# Side-chain swaps in a minibinder against the toxin YoeB

The starting design was a helical minibinder of 91 residues that lay against its target, toxin YoeB from Bacteroidota, mainly through helices 1 and 5.

Target sequence: MAKQIVWSARAHTDRKHILEYWANRNRSKTYSRKLNRLFNEAVQLVAIHPKIGKKTSKEHTRIKIVRDYFVIYEETESEIHILTIWNSHQDPENLEWEF

Starting binder: DDDDGGEEMSEDDQRRAAAVFHLLLRLFGPKKPNQLVASLAKSGFHEQAKFFAEGIKQGNPSDAEVMAALKKHRVRNYDKLMRNVKEWIRQ

Co-folded model of the target and the binder:
Amino acid sequence: MAKQIVWSARAHTDRKHILEYWANRNRSKTYSRKLNRLFNEAVQLVAIHPKIGKKTSKEHTRIKIVRDYFVIYEETESEIHILTIWNSHQDPENLEWEF
Amino acid sequence: DDDDGGEEMSEDDQRRAAAVFHLLLRLFGPKKPNQLVASLAKSGFHEQAKFFAEGIKQGNPSDAEVMAALKKHRVRNYDKLMRNVKEWIRQ
């Protein structure tokens, strides 16, 4: 029984920026489409197995790694909220995190 | 012979390391700082473990303080630091 996936406004923006970065850098959408598929697969796995990510100090909040990205999510009784996608290797001018 | 000591990481990699430290502190400190430190030490990454332990004791260190700790504890390679962090998160 999979929980419903809900993308926060921040996480939606993060995902969009990540995919645009690779499409622009590679001048092709091939890797962006692969990465998007990997994000979708990871969140579907979390929907089925919410405890698969590493527990954090924030209640009900966990991290699942996808390639070089940290997918930070919160579990409720019926939903998985994708809070943000953090990039460990992006240009430091674009490395910002606010919780 | 110049012994000015130069940067061990690039300035960009130092900023990335500082960003990773603040992320982990926000997500895992103070309740779980020992888990990160202990895992890094168990895996043989003692200088990285000391770096995080020092930063956690400082509470919310500035980027400059984090960069100074990176030099003090000889954390020289951002890719290695991130590989250790990822390995720890996957445990």
């Amino acid at each position: 029984m999979a929980k419903q996936i809900v993308w926060s406004a921040r996480a939606h923006t993060d995902r969009k920026h990540i995919l645009e970065y690779w499409a622009n850098r590679n001048r092709s959408k091939t890797y962006s489409r692969k990465l998007n598929r990997l994000f979708n697969e990871a969140v579907q796995l979390v929907a089925i197995h919410p405890k698969i990510g590493k527990k954090t100090s924030k209640e009900h909040t966990r991290i699942k790694i996808v390639r070089d990205y940290f997918v930070i999510y919160e579990e409720t009784e019926s939903e998985i909220h994708i809070l943000t996608i953090w990039n460990s290797h992006q240009d430091p001018e674009n490395l910002e995190w606010e919780f | 012979d110049d012994d000015d000591g130069g940067e061990e990481m690039s300035e960009d990699d130092q900023r990335r390391a500082a960003a990773v430290f603040h992320l982990l502190l926000r997500l895992f400190g103070p309740k779980k700082p020992n888990q990160l430190v202990a895992s890094l030490a168990k895996s043989g990454f003692h200088e990285q473990a000391k770096f995080f332990a020092e930063g956690i004791k400082q509470g919310n260190p500035s980027d400059a303080e984090v960069m100074a700790a990176l030099k003090k504890h000889r954390v020289r390679n951002y890719d290695k630091l991130m590989r250790n962090v990822k390995e720890w998160i996957r445990q």

Nothing was tested at the bench: the structures and all effects on binding are a model's predictions.

On binder helix 1, Arg15 and Arg16 lay against target Pro92, Val20 met target Trp86, and Leu23 sat among target Phe70, Trp86 and Trp97. Binder Leu27 and Phe28 covered target Thr56 and Ile63. From helix 5, Met82, Lys86 and Ile89 gathered around target Phe70, while Tyr78 reached the target loop carrying Ser88 and His89.

Each candidate carried one swap and was compared with the parent, meaning the best design up to that point.

## Leucine in place of Tyr78

With leucine in place of Tyr78 on helix 5, the modelled interface was essentially unchanged, and the parent stayed. The tyrosine had leaned on target His89 and hydrogen-bonded to the backbone of target Ser88. Leucine kept the His89 contact but had no hydroxyl for the bond. Binder Arg15 and Arg16 also let go of target Pro92, and Arg16 of the Gln90 backbone, so these contacts seemed dispensable here.

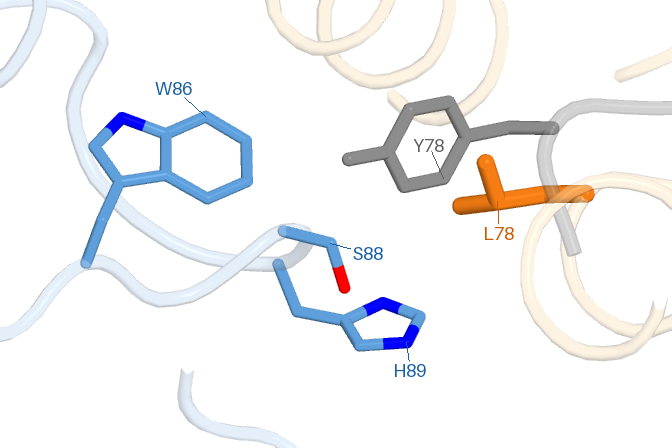
Leucine (orange) in place of binder Tyr78 (gray), with target Trp86, Ser88 and His89 in blue. These views use one predicted model apiece and draw its polar contacts as dashes; only those that persist from model to model count as bonds in the text.

## Glutamine in place of Phe28

Glutamine in place of Phe28 on helix 1 made the modelled interface deteriorate sharply, and the swap was dropped. The phenyl ring had rested against target Lys54, Thr56 and Ile63. The candidate could not be placed reliably on the target, so its contacts are unknown. A polar amide was probably a poor substitute for a ring covering the nonpolar parts of those side chains.

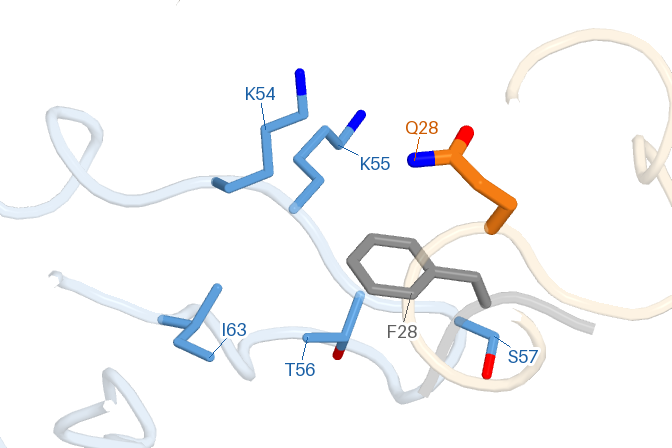
Glutamine in place of binder Phe28, with target Lys54, Lys55, Thr56, Ser57 and Ile63.

## Arginine in place of Lys86

Arginine in place of Lys86 on helix 5 improved the modelled interface, and this candidate became the parent. Both residues touched target Ile65 and formed a salt bridge with target Asp68. Arginine also lay against Asp68 instead of target Phe70, while binder Arg26 lost its hydrogen bond to the backbone of target Phe99. The broad guanidinium group may have met the carboxylate more comfortably, at least in this parent.

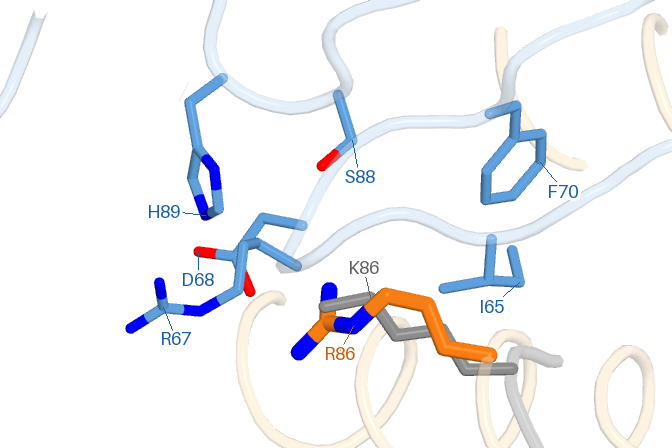
Arginine in place of binder Lys86, with target residues including Ile65, Asp68 and Phe70.

## Leucine in place of Asp12

When leucine stood in place of Asp12 on helix 1, the modelled interface improved, and the swap was carried forward. Aspartate had touched target Pro92, whereas leucine touched target Asp91. Binder Arg15 gained a salt bridge to Asp91, and Arg16 moved onto target His89, hydrogen-bonding to its backbone. In exchange, Arg16 left target Pro92 and Leu95, and binder Ala19 also left Leu95. Removing a negative charge beside Asp91 plausibly eased repulsion and freed Arg15 to pair with it.

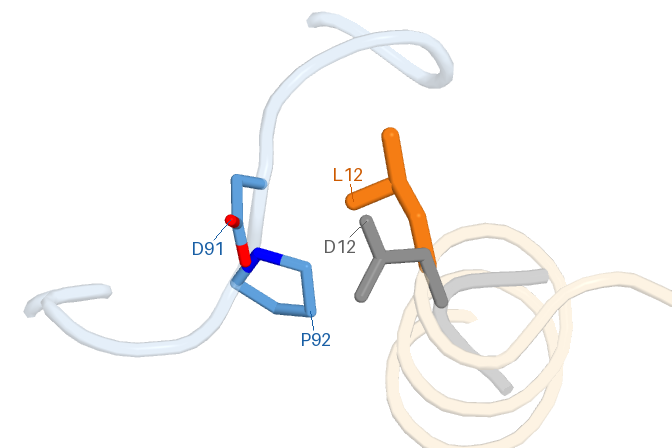
Leucine in place of binder Asp12, beside target Asp91 and Pro92.

## Methionine in place of Pro33

With methionine in place of Pro33 on helix 2, the modelled interface improved greatly, giving a new parent. Neither residue had a lasting contact with the target. Elsewhere, binder Trp88 regained a backbone hydrogen bond to target Lys54, and Arg16 returned to target Pro92 while losing its bond to the Gln90 backbone. Binder His22 and Arg26 came away from target Trp97.

These mixed shifts do not explain so large a gain. Proline restricts the backbone and lacks an amide hydrogen, so methionine may have let helix 2 settle in a way that better supported the binding face.

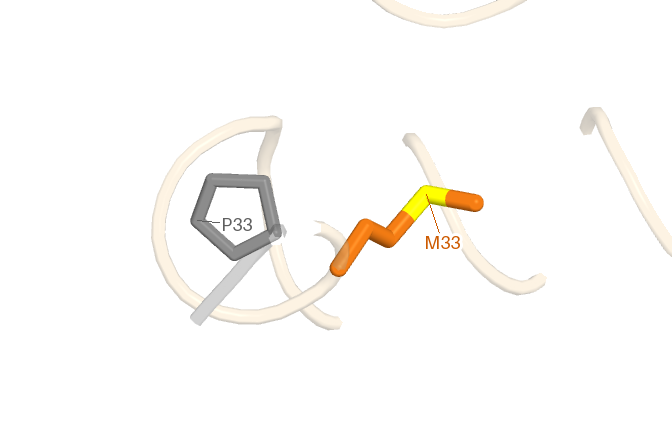
Methionine in place of binder Pro33, with no target residue near enough to draw.

## Alanine in place of Val20

Alanine in place of Val20 on helix 1 left the modelled interface about level, so valine was kept. The smaller side chain still reached target Trp86. Binder Met82 shifted from target Ser88 to Trp86, while binder Leu27 picked up target Ile72 and Arg86 picked up target Phe70. Those adjustments may have made up for the missing methyl groups.

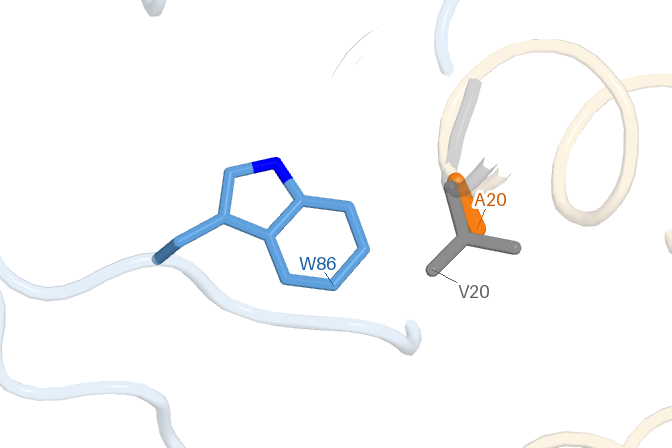
Alanine in place of binder Val20, next to target Trp86.

## Methionine in place of Leu25

Methionine in place of Leu25 on helix 1 made no real difference to the modelled interface and was not adopted. Neither side chain engaged the target consistently, so one nonpolar residue apparently served as well as the other. A salt bridge appeared between binder Arg15 and target Glu93 without evident benefit.

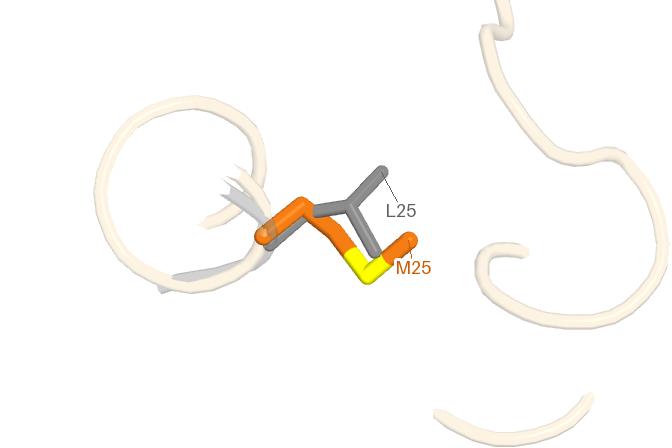
Methionine in place of binder Leu25, with no target residue within drawing range.

## Arginine in place of Glu47

With arginine in place of Glu47 on helix 3, the modelled interface held steady, and the parent was retained. The position had no persistent target contact before or after, which probably explains why even a charge reversal was tolerated.

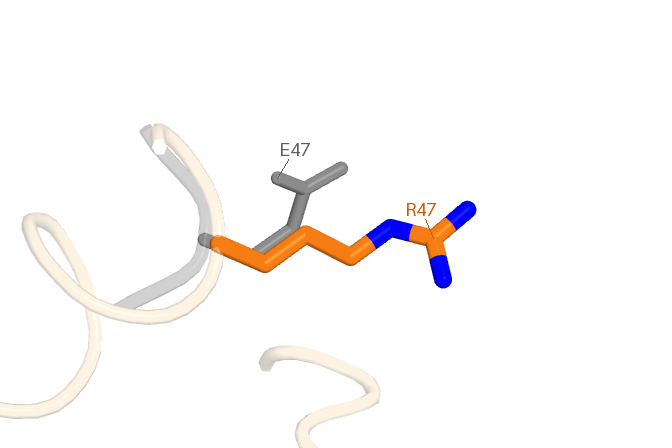
Arginine in place of binder Glu47, too far from the target for any of its residues to appear.

## Alanine in place of Phe28

Putting alanine in place of Phe28 caused the modelled interface to deteriorate severely, and phenylalanine stayed. The ring's contacts with target Lys54, Thr56 and Ile63 vanished, leaving a methyl group that only grazed target Ser57. An added contact between binder Val85 and target Phe70 did not compensate. Since both glutamine and alanine fared badly, this patch seemed to need size and hydrophobicity together.

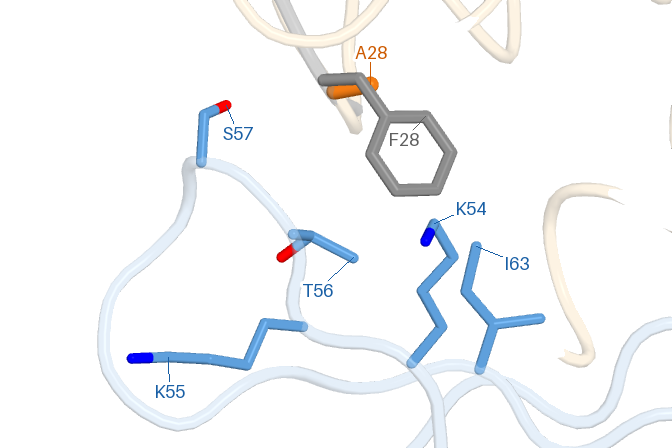
Alanine in place of binder Phe28, with target Lys54 through Ser57 and Ile63.

## Leucine in place of Val85

The candidate with leucine in place of Val85 on helix 5 had much the same modelled interface as the parent, which remained. Valine had only brushed target Phe70, and leucine made no regular target contact at all. The longer side chain apparently added nothing at this edge of the site.

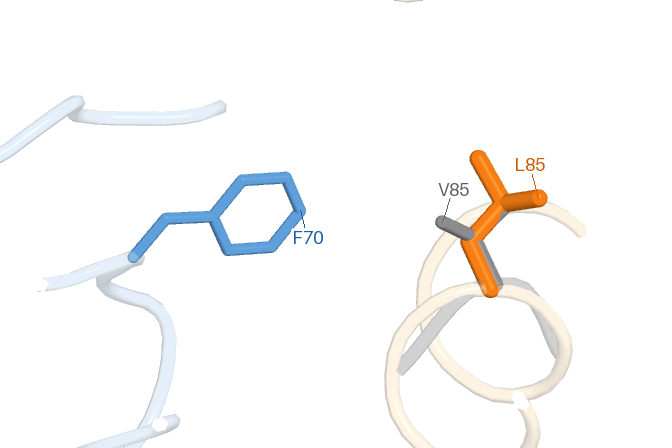
Leucine in place of binder Val85, near target Phe70.

## Lysine in place of Arg86

Lysine in place of Arg86, a return to the starting residue, left the modelled interface little changed, and arginine was retained. Lysine kept the target Ile65 contact and the Asp68 salt bridge, though it no longer lay snugly against Asp68. Binder Arg15 gained a salt bridge to target Glu93, and Arg16 a hydrogen bond to the target Gln90 backbone. Arginine's earlier advantage thus seemed to depend on context: with Leu12 and Met33 present, either long, positive side chain served.

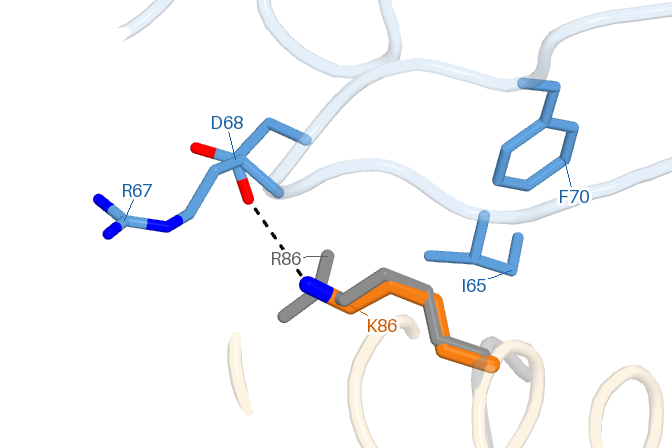
Lysine in place of binder Arg86, with target Ile65, Arg67, Asp68 and Phe70.

## Alanine in place of Ile89

With alanine in place of Ile89 on helix 5, the modelled interface deteriorated, and the candidate was set aside. Isoleucine had spanned target Lys54, Ile63, Ile65 and Phe70, but alanine reached only Ile65. Binder Tyr78 also lost some contact with target Ser88. Gains from binder Arg15 to target Glu93 and from Leu27 to target Ile72 were not enough, probably because a largely hydrophobic patch was now poorly covered.

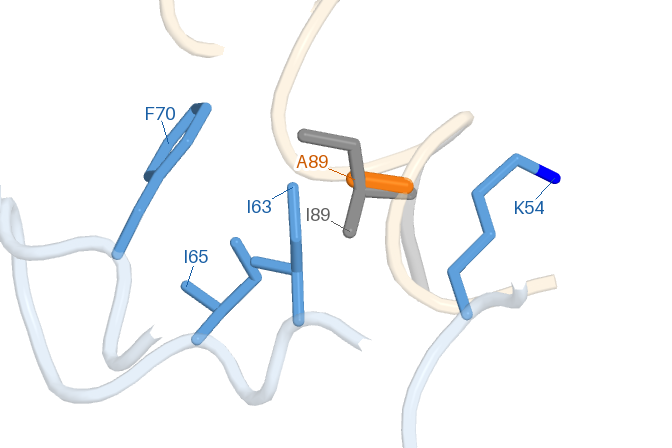
Alanine in place of binder Ile89, with target Lys54, Ile63, Ile65 and Phe70.

## Serine in place of Lys32

Serine in place of Lys32 on helix 2 had no clear effect on the modelled interface, so lysine stayed. Its long side chain had hydrogen-bonded to the backbone of target Lys55, whereas serine made no lasting contact. Such a bond from a flexible lysine competes with water and may have been worth little.

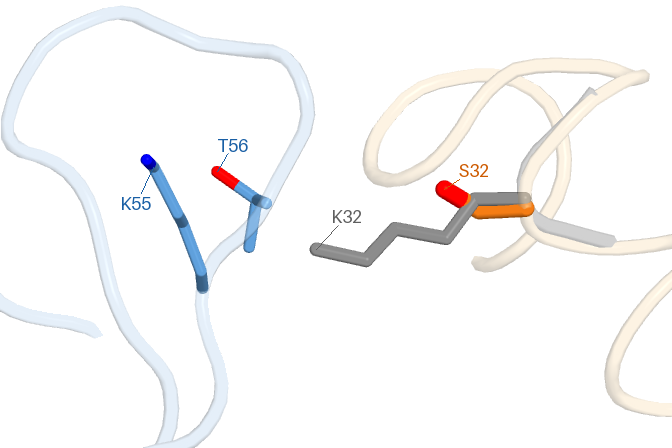
Serine in place of binder Lys32, near target Lys55 and Thr56.

## Lysine in place of Leu24

When lysine went in place of Leu24 on helix 1, the modelled interface deteriorated steeply, and the parent stood. Leucine had only skimmed target Phe70, and the candidate gave no trustworthy arrangement from which to read new contacts. So faint a contact hardly explains the loss. Leu24 may instead have supported the binding face from a tight, nonpolar space where a charge would be costly to bury.

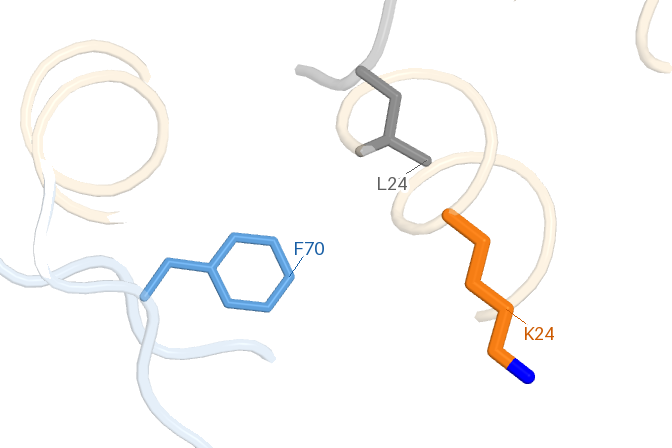
Lysine in place of binder Leu24, laid onto the parent's pose beside target Phe70.

## Phenylalanine in place of Val20

Phenylalanine in place of Val20 made the modelled interface deteriorate and was not kept. The ring maintained contact with target Trp86 and added target Phe70, but binder Leu23 lost its hold on Phe70. Binder Leu12, Leu27 and Arg86 gained contacts with target Pro92, Ile72 and Phe70, respectively, to no net benefit. Given that alanine was tolerated, the likely problem was excess bulk crowding Leu23 from its place.

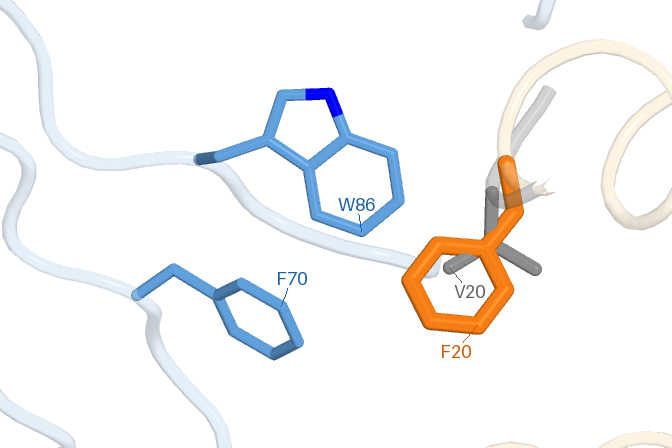
Phenylalanine in place of binder Val20, with target Phe70 and Trp86.

## Tyrosine in place of Leu24

With tyrosine in place of Leu24, the modelled interface deteriorated by a wide margin, and leucine remained. Tyrosine pressed against target Phe70 and Trp86, where leucine had scarcely reached Phe70. Binder Arg26 gained a backbone hydrogen bond to target Ser57, and Arg86 met Phe70, but binder Leu23 again lost Phe70. Together with the lysine result, this suggested a space suited to a medium-sized nonpolar residue, where extra contacts could not repay disturbed packing.

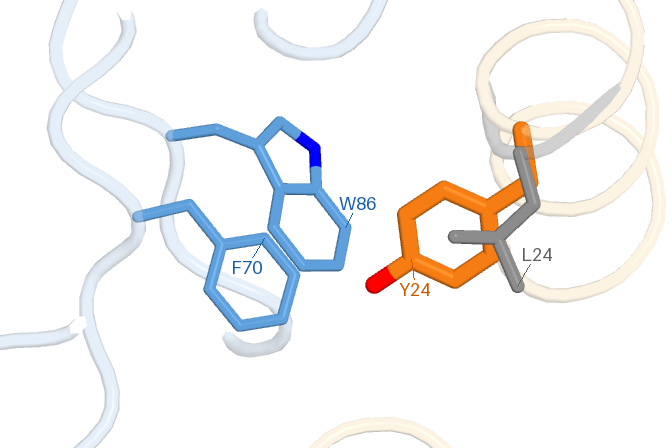
Tyrosine in place of binder Leu24, with target Phe70 and Trp86.

## The resulting design and what the target favors

The best design carried leucine in place of Asp12, methionine in place of Pro33 and arginine in place of Lys86. Its modelled interface was greatly improved over the start and was predicted with confidence.

Final binder: DDDDGGEEMSELDQRRAAAVFHLLLRLFGPKKMNQLVASLAKSGFHEQAKFFAEGIKQGNPSDAEVMAALKKHRVRNYDKLMRNVREWIRQ

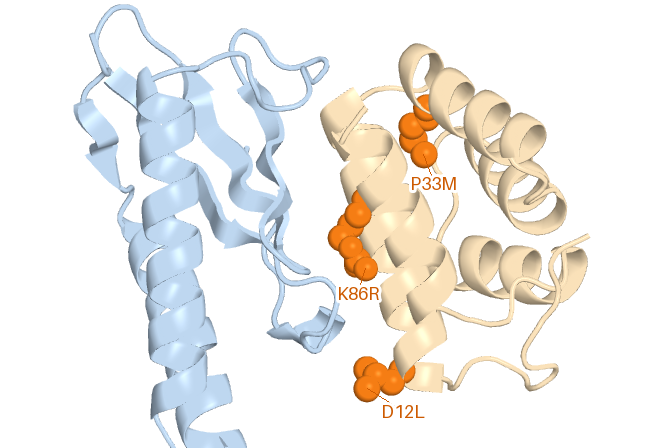
The whole final complex, with the target pale blue, the binder pale orange, and the changed side chains Leu12, Met33 and Arg86 as orange spheres.

The predictions favored a closely fitted hydrophobic face on helices 1 and 5. It needed a large nonpolar side chain such as phenylalanine at binder position 28, over target Lys54, Thr56 and Ile63, and isoleucine's bulk at 89, reaching target Ile63, Ile65 and Phe70. Binder Leu23, Leu27 and Met82 completed that face, although they were never varied. Position 24 did best as leucine, and position 20 as a small residue, valine or alanine.

Around that face, the predictions favored a long, positive side chain at 86 opposite target Asp68, leucine over aspartate at 12 beside target Asp91, and methionine over proline at 33, away from the target. They argued against shrinking 28 or 89, making 28 polar, putting lysine at 24, or forcing an aromatic ring into 20 or 24, even when it touched more of the target.